Interviewer: The target is an ABM domain-containing protein: MIDLDRLPKEGPITLIATFTARPGQAEQVATLLAGLAENVRRESGNLAFDCYRRHDDEHAFVVYEIYQDRAAFAEHVGAEYGATFNAALNELIVEPHSMLTFLGPLAAPDIEAVQ

The starting minibinder is: SDDAFLRLFLKLLSMTNEEVEEEFDYLYELAEEDEEVRELLEEVERRPGPGPFPDIFERVRRRYRR

Folding the sequences together gives this model.
């Protein structure tokens, strides 16, 4: 479980979302996701919303997302079109909902410490 | 606040759908006596949807509409 205190207080919030379509549902999920992406990319605080399917599993989707700051991410999480998407998505995927993994940048000091 | 909303959202991500519904029920009961909880729920209600749990939230909200 990730705590808010582990996310940046200032600056961008970066995450991936993953979900796996049930058998026969991959194209429906892809269509839903394309529609969501149109709306998310219009959010003034969305910096990236890049959608992917895994090469090794056409039912597995990955979305790479960046939001400008906590306020932008809160606006995204609370958006009505997102709620509509999630209600439909949750019926089509194996997971109970999309699964989120929050990411921090690998900064130059971290890379140098490995050396 | 945005932080309070996000803190709730992140907490719910580790729960089952049944646990999420129970958490919303608990929050609505606490809001009767806790102003900070009441303000949090008002913020959730003002936003169109609470992330990946819209159907659950709407079901619980309807139970406490009085």
């Amino acid at each position: 479980m990730i705590d808010l205190d582990r996310l940046p207080k200032e600056g961008p919030i970066t995450l991936i979302a993953t979900f796996t379509a049930r058998p026969g549902q991959a194209e429906q999920v892809a269509t839903l996701l394309a529609g969501l992406a149109e709306n998310v990319r219009r959010e003034s605080g969305n910096l990236a919303f890049d959608c992917y399917r895994r090469h090794d599993d056409e039912h597995a989707f990955v979305v790479y997302e960046i939001y400008q700051d906590r306020a932008a991410f809160a606006e995204h999480v609370g958006a009505e079109y997102g709620a509509t998407f999630n209600a439909a998505l949750n019926e089509l995927i194996v997971e109970p909902h999309s699964m989120l993994t929050f990411l921090g940048p690998l900064a130059a000091p971290d890379i140098e410490a490995v050396q | 606040s945005d932080d309070a909303f996000l803190r709730l959202f992140l907490k719910l991500l580790s729960m089952t759908n049944e646990e999420v519904e129970e958490e919303f029920d608990y929050l609505y009961e606490l809001a009767e006596e806790d102003e900070e909880v009441r303000e949090l729920l008002e913020e959730v209600e003002r936003r169109p949807g609470p992330g990946p749990f819209p159907d659950i939230f709407e079901r619980v909200r309807r139970r406490y509409r009085r």

Designer: The structures and binding outcomes here are all predictions, with no measurements behind them.

Interviewer: What does M15L do in the binder?

Designer: Predicted affinity stays about the same. Neither side chain keeps a contact with the target from this loop position, so the starting design remains the parent sequence.

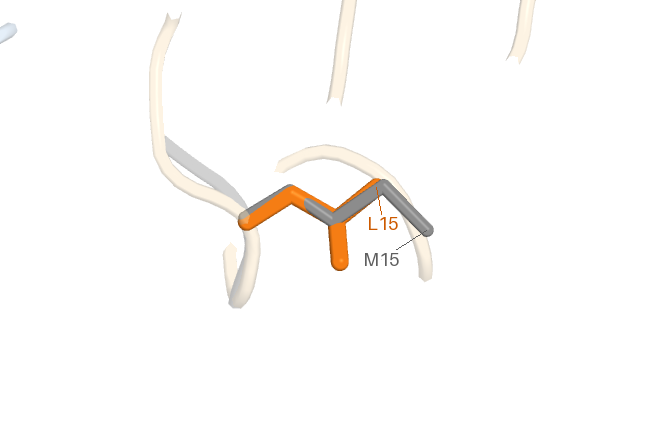
M15L is shown with the old side chain gray and the new one orange; target residues, blue in close-ups, are too distant to appear. Dashes in these pictures mark polar contacts in a single prediction; the text goes by what most predictions agree on, which may be fewer bonds.

Interviewer: What about P52I+P54H?

Designer: Predicted affinity increases greatly, and this becomes the parent sequence. In the loop, I52 keeps proline's contact with target H97 and adds L100, though a backbone hydrogen bond to N90 goes. In helix 4, H54 retains target A83 but loses A87. Extra nonpolar contact or a freer backbone may be responsible, but I can't credit either change alone.

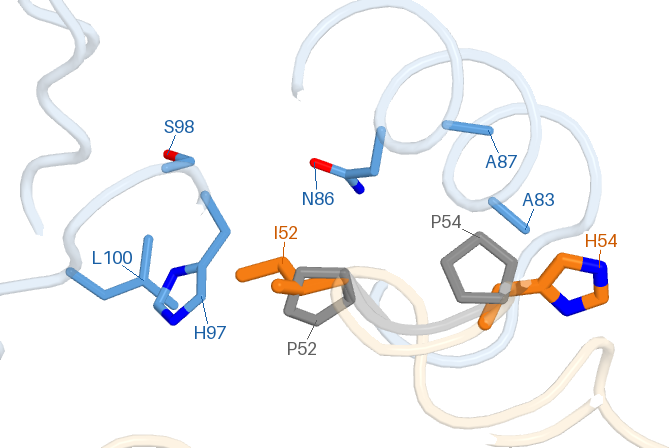
P52I+P54H appears with target A83, N86, A87, H97, S98 and L100.

Interviewer: How does P48Y+G51W fare in that loop?

Designer: It is expected to hurt, so it is dropped. Y48 gains a hydrogen bond to target E80 but loses A79. W51 keeps glycine's backbone bond to target V77 and spreads over L36, H76, G82, A83 and N86. The contacts don't readily explain the decline.

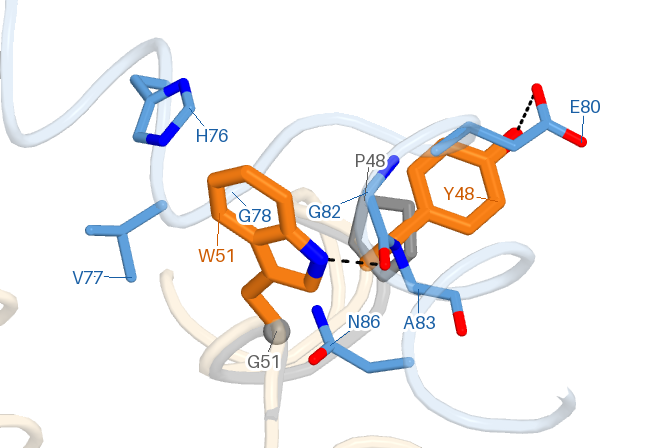
P48Y+G51W is shown near target H76, V77, E80, A83 and N86.

Interviewer: And S14N+P48G?

Designer: This pair is expected to help, and both changes join the parent sequence. In helix 1, N14 touches target M1 as serine does and adds a hydrogen bond to the backbone of I2. G48 gives up proline's contacts with target A79 and E80. Asparagine's longer polar reach could matter, as could loop flexibility.

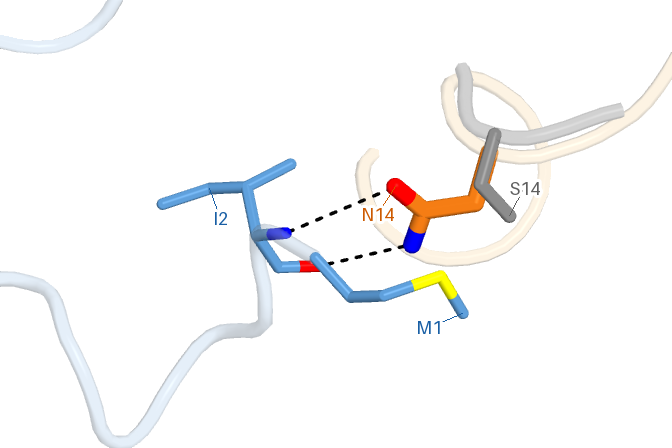
S14N is drawn beside target M1 and I2.

Interviewer: What happens with G51T+F53D?

Designer: Predicted affinity decreases sharply. T51 keeps the backbone bond to target V77 and adds contacts nearby, while D53 in helix 4 loses a faint touch on target H97. Elsewhere, binder L13 leaves target F102, binder I52 leaves target L100, and the new N14 bond disappears. Those losses may outweigh the gains, and the parent sequence stands.

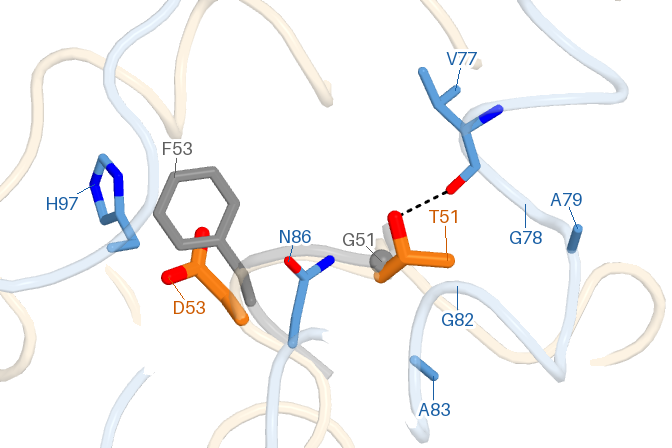
G51T+F53D appears with target V77, G78, A79, G82, A83, N86 and H97.

Interviewer: What is the outcome for L13F+R47S?

Designer: It is expected to hurt badly. In helix 1, L13 rests against target L100 and F102, whereas phenylalanine trades F102 for H97. In helix 3, S47 contacts target G78, which arginine only grazes in the parent sequence. Binder F9, L10 and N14 also lose contacts, so the larger ring may unseat helix 1, though its effect isn't isolated.

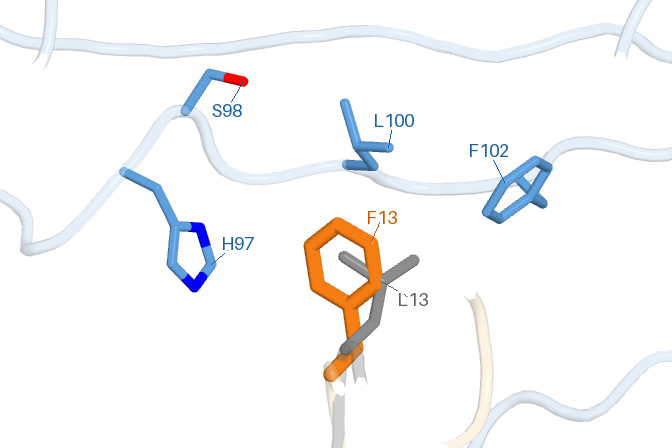
L13F is shown with target H97, S98, L100 and F102.

Interviewer: How about L10H+H54A?

Designer: Predicted affinity decreases steeply, and the binder docks differently. L10 in helix 1 nestles among target I2, D3, L4, L7 and F102, but histidine ends up by A71 and A74. Binder position 54 moves from target A83 to H97. A polar ring probably suits leucine's largely hydrophobic pocket poorly, although H54A may contribute.

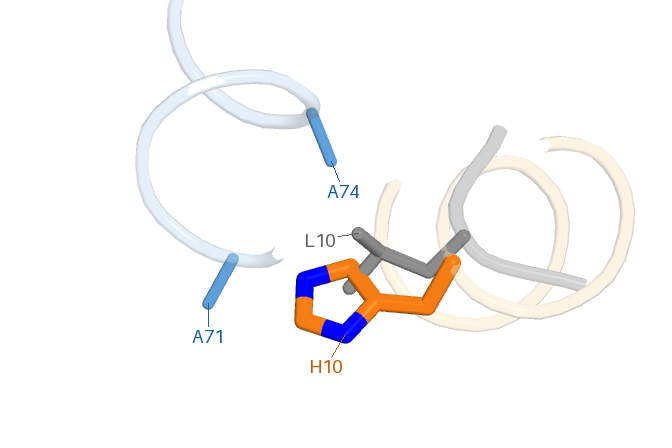
L10H appears near target A71 and A74, with the old binder overlaid on the new pose.

Interviewer: What does D3L+F9W do in helix 1?

Designer: That design is expected to hurt considerably. Binder L3 still touches target L4 but cannot make aspartate's salt bridge with R70. W9 keeps target F73, V77 and L100 and adds F102, yet the salt bridge from binder R7 to target D5 goes too. Lost charge pairing, excess bulk or both could be responsible.

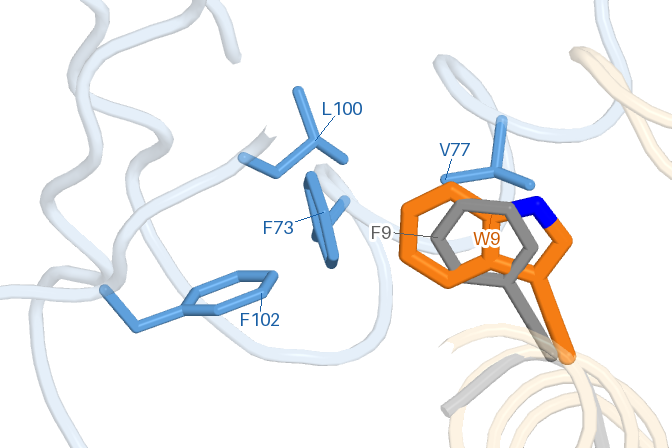
F9W is drawn among target F73, V77, L100 and F102.

Interviewer: And N14I+R47I?

Designer: Predicted affinity decreases greatly, and the binder can't be placed reliably. Isoleucine lacks the amide with which N14 can bond to the backbone of target I2, and it replaces an arginine that skims target A74, E75 and G78. Without trustworthy new contacts, the cause stays open.

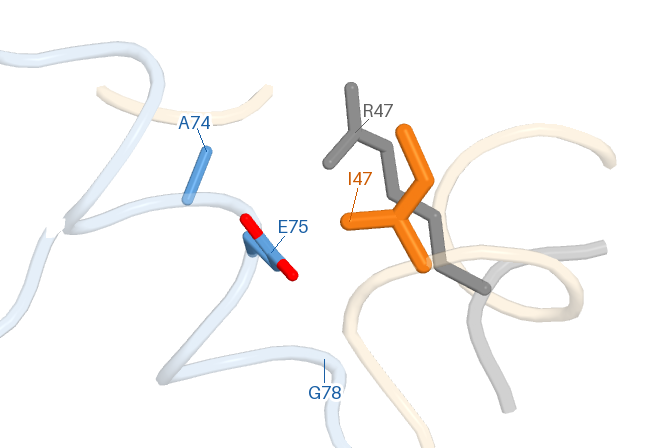
R47I appears near target A74, E75 and G78, with the variant overlaid on the earlier design's pose.

Interviewer: What comes of L10Q+P50S?

Designer: It is expected to hurt severely, and the pose changes. Q10 leaves leucine's pocket for target A74. In the loop, S50 swaps proline's slight contact with target V77 for N86 and a backbone hydrogen bond to N90. Both polar replacements of binder L10 accompany a displaced binder, suggesting a hydrophobic anchor, though neither occurs alone.

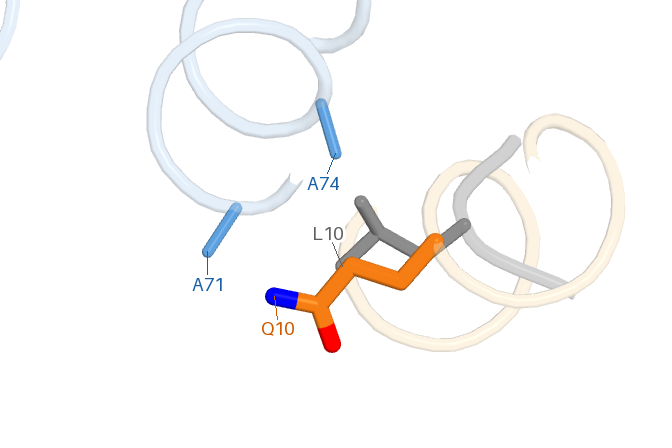
L10Q is shown near target A71 and A74, with the old binder superimposed on the new pose.

Interviewer: What about F9S by itself?

Designer: There is a large decrease in predicted affinity. Phenylalanine covers target F73, V77 and L100, while serine hardly reaches V77. Binder L13 also loses target L100 and F102. A small polar side chain apparently leaves this hydrophobic patch unfilled.

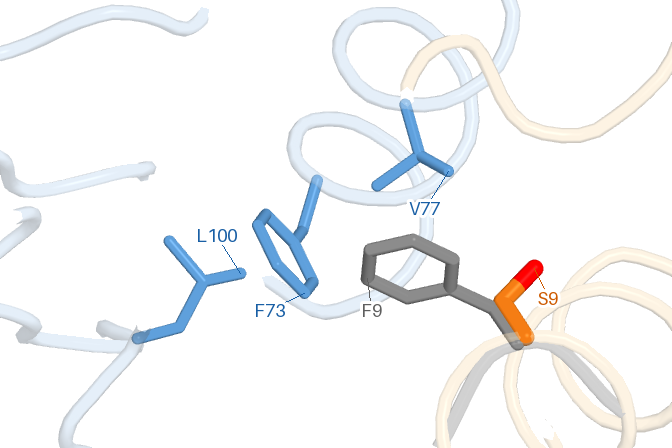
F9S appears with target F73, V77 and L100.

Interviewer: How does F5Y+H54V compare?

Designer: Predicted affinity is essentially unchanged, so the parent sequence stays. In helix 1, Y5 preserves the ring's contacts with target A74, V77 and G78 and adds a hydrogen bond to the G78 backbone. V54 touches target A83 just as histidine does. Both changes seem tolerated, unless their effects cancel.

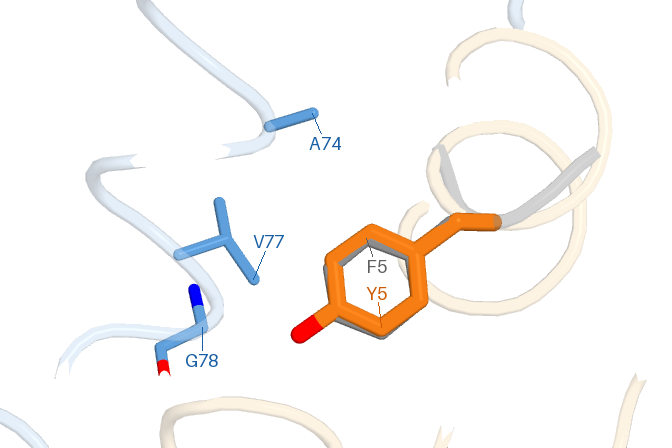
F5Y is drawn beside target A74, V77 and G78.

Interviewer: And P50F?

Designer: Predicted affinity increases, and this becomes the parent sequence. Like proline, F50 only brushes target V77, so the benefit may be indirect. Binder G49 gains a backbone hydrogen bond with target G78, and binder L13 and I52 reach target I2 and N86, respectively. Some contacts go, including binder I52 with target L100. Perhaps the loop settles more comfortably overall.

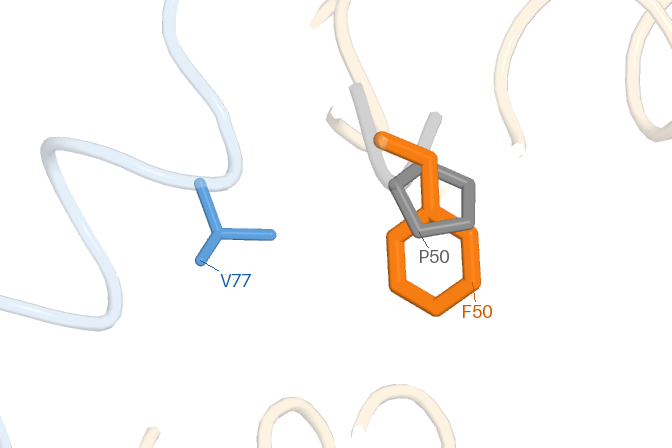
P50F is shown with target V77.

Interviewer: What follows from F5N+I52T?

Designer: The pair is expected to hurt a great deal. N5 loses the ring's hold on target A74, V77 and G78. T52 keeps target H97 and exchanges N86 for a backbone hydrogen bond to N90, while binder G49 loses its bond. Losing the aromatic cover is a plausible cause, but I can't separate the changes.

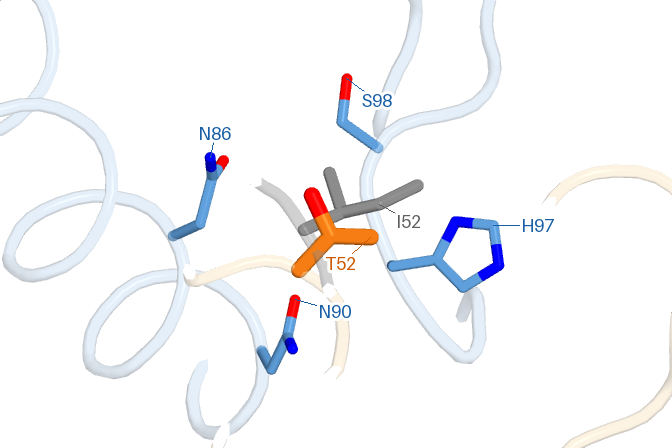
I52T appears with target N86, N90, H97 and S98.

Interviewer: How does L10Y fare?

Designer: Predicted affinity decreases. Tyrosine stays in the pocket against target L4, L7 and F102, trading D3 for I2 and F73. However, binder L6 loses target L4, binder L13 loses target L100, and binder R7 loses its salt bridge. The bigger ring seems to fit at its neighbors' expense.

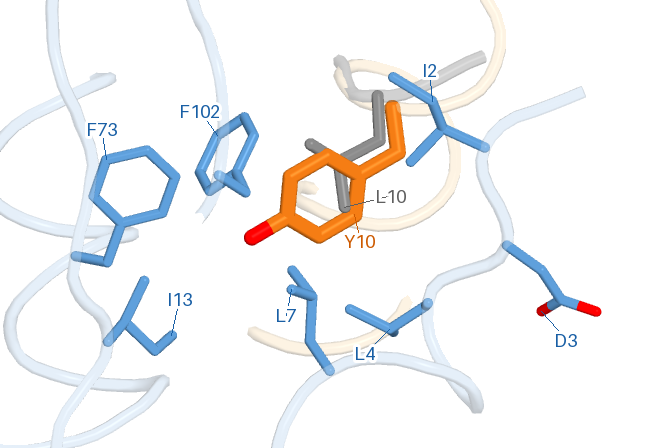
L10Y is drawn among target I2, D3, L4, L7, I13, F73 and F102.

Interviewer: What about L6K?

Designer: It is expected to hurt greatly, and no dependable binding arrangement emerges. In helix 1, L6 lies against target L4, R70, F73 and A74. Lysine would bring a positive charge into mostly nonpolar surroundings beside that arginine, which probably explains the result.

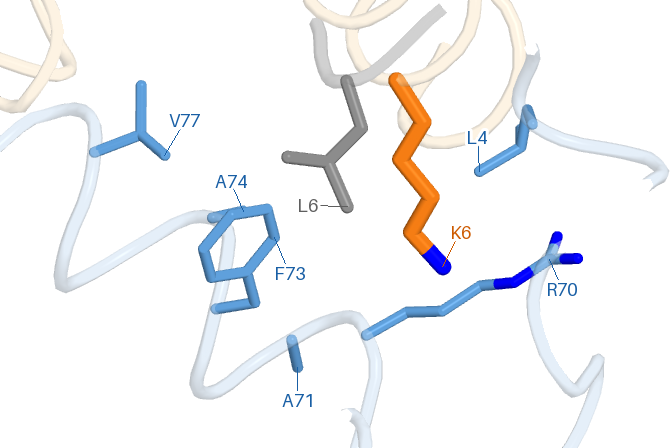
L6K appears near target L4, R70, F73 and A74, with the variant superimposed on the earlier design's pose.

Interviewer: And D3Q+G49W?

Designer: Predicted affinity decreases markedly. Binder Q3 keeps target L4 but loses the R70 salt bridge. In the loop, W49 touches target A83 and forfeits glycine's backbone bond to G78. Either loss could matter. Both designs that neutralize binder D3 fare poorly, but each carries another change.

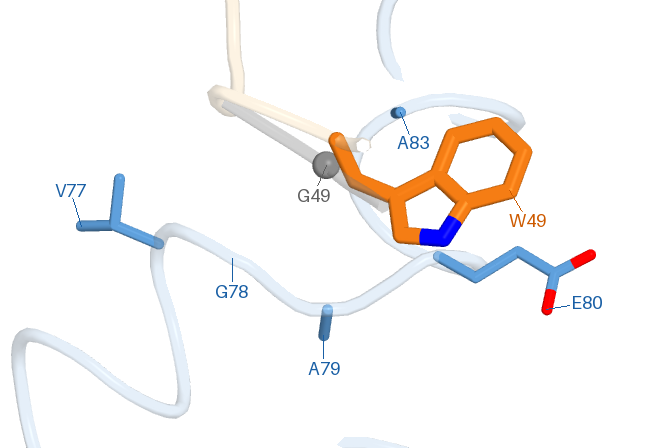
G49W is shown with target V77, G78, A79, E80 and A83.

Interviewer: What does N17I do?

Designer: It is expected to make little difference and isn't kept. From helix 2, either side chain only skims target P96 and H97, so there seems little for isoleucine to bury.

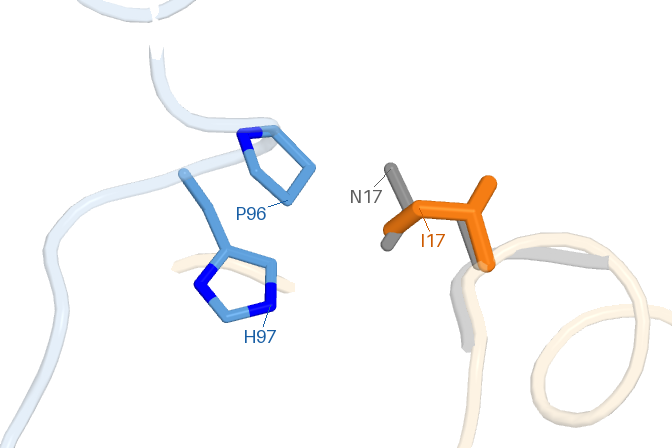
N17I is drawn beside target P96 and H97.

Interviewer: Which design is best overall?

Designer: S14N+P48G+P50F+P52I+P54H, whose predicted affinity is far above the starting design's. Its sequence is: SDDAFLRLFLKLLNMTNEEVEEEFDYLYELAEEDEEVRELLEEVERRGGFGIFHDIFERVRRRYRR

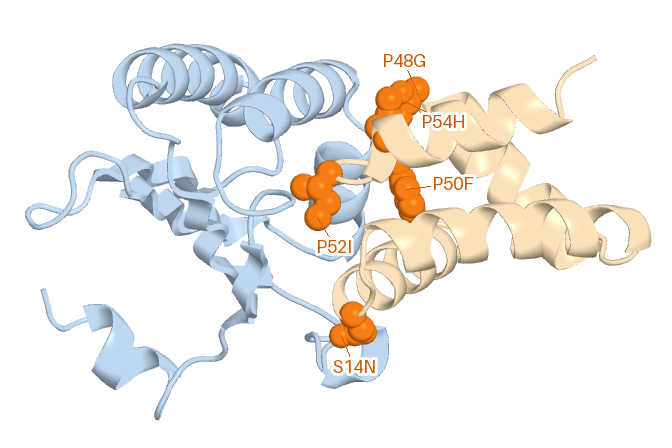
The whole final complex shows the target in pale blue, the binder in pale orange and the side chains that differ from the start as orange spheres.

Interviewer: So what does this target want from a binder?

Designer: The predictions favor a hydrophobic face on helix 1. That means an aromatic ring at binder position 5 against target A74, V77 and G78, phenylalanine at 9 against target V77 and L100, and leucines at 6, 10 and 13 across the surface around target L4, L7, L100 and F102. At the edges, they favor keeping binder D3 and R7 paired with target R70 and D5, and binder N14 bonded to the target's I2 backbone.

In and beside the binder's loop, the favored combination is G48, F50, I52 and H54 in place of prolines, with G49 and G51 making backbone bonds to target G78 and V77. Several of these preferences rest on paired changes. The predictions argue against polar or charged residues within the hydrophobic face, bulkier rings at 9, 10 and 13, and larger residues at 49 and 51, even when they add contacts.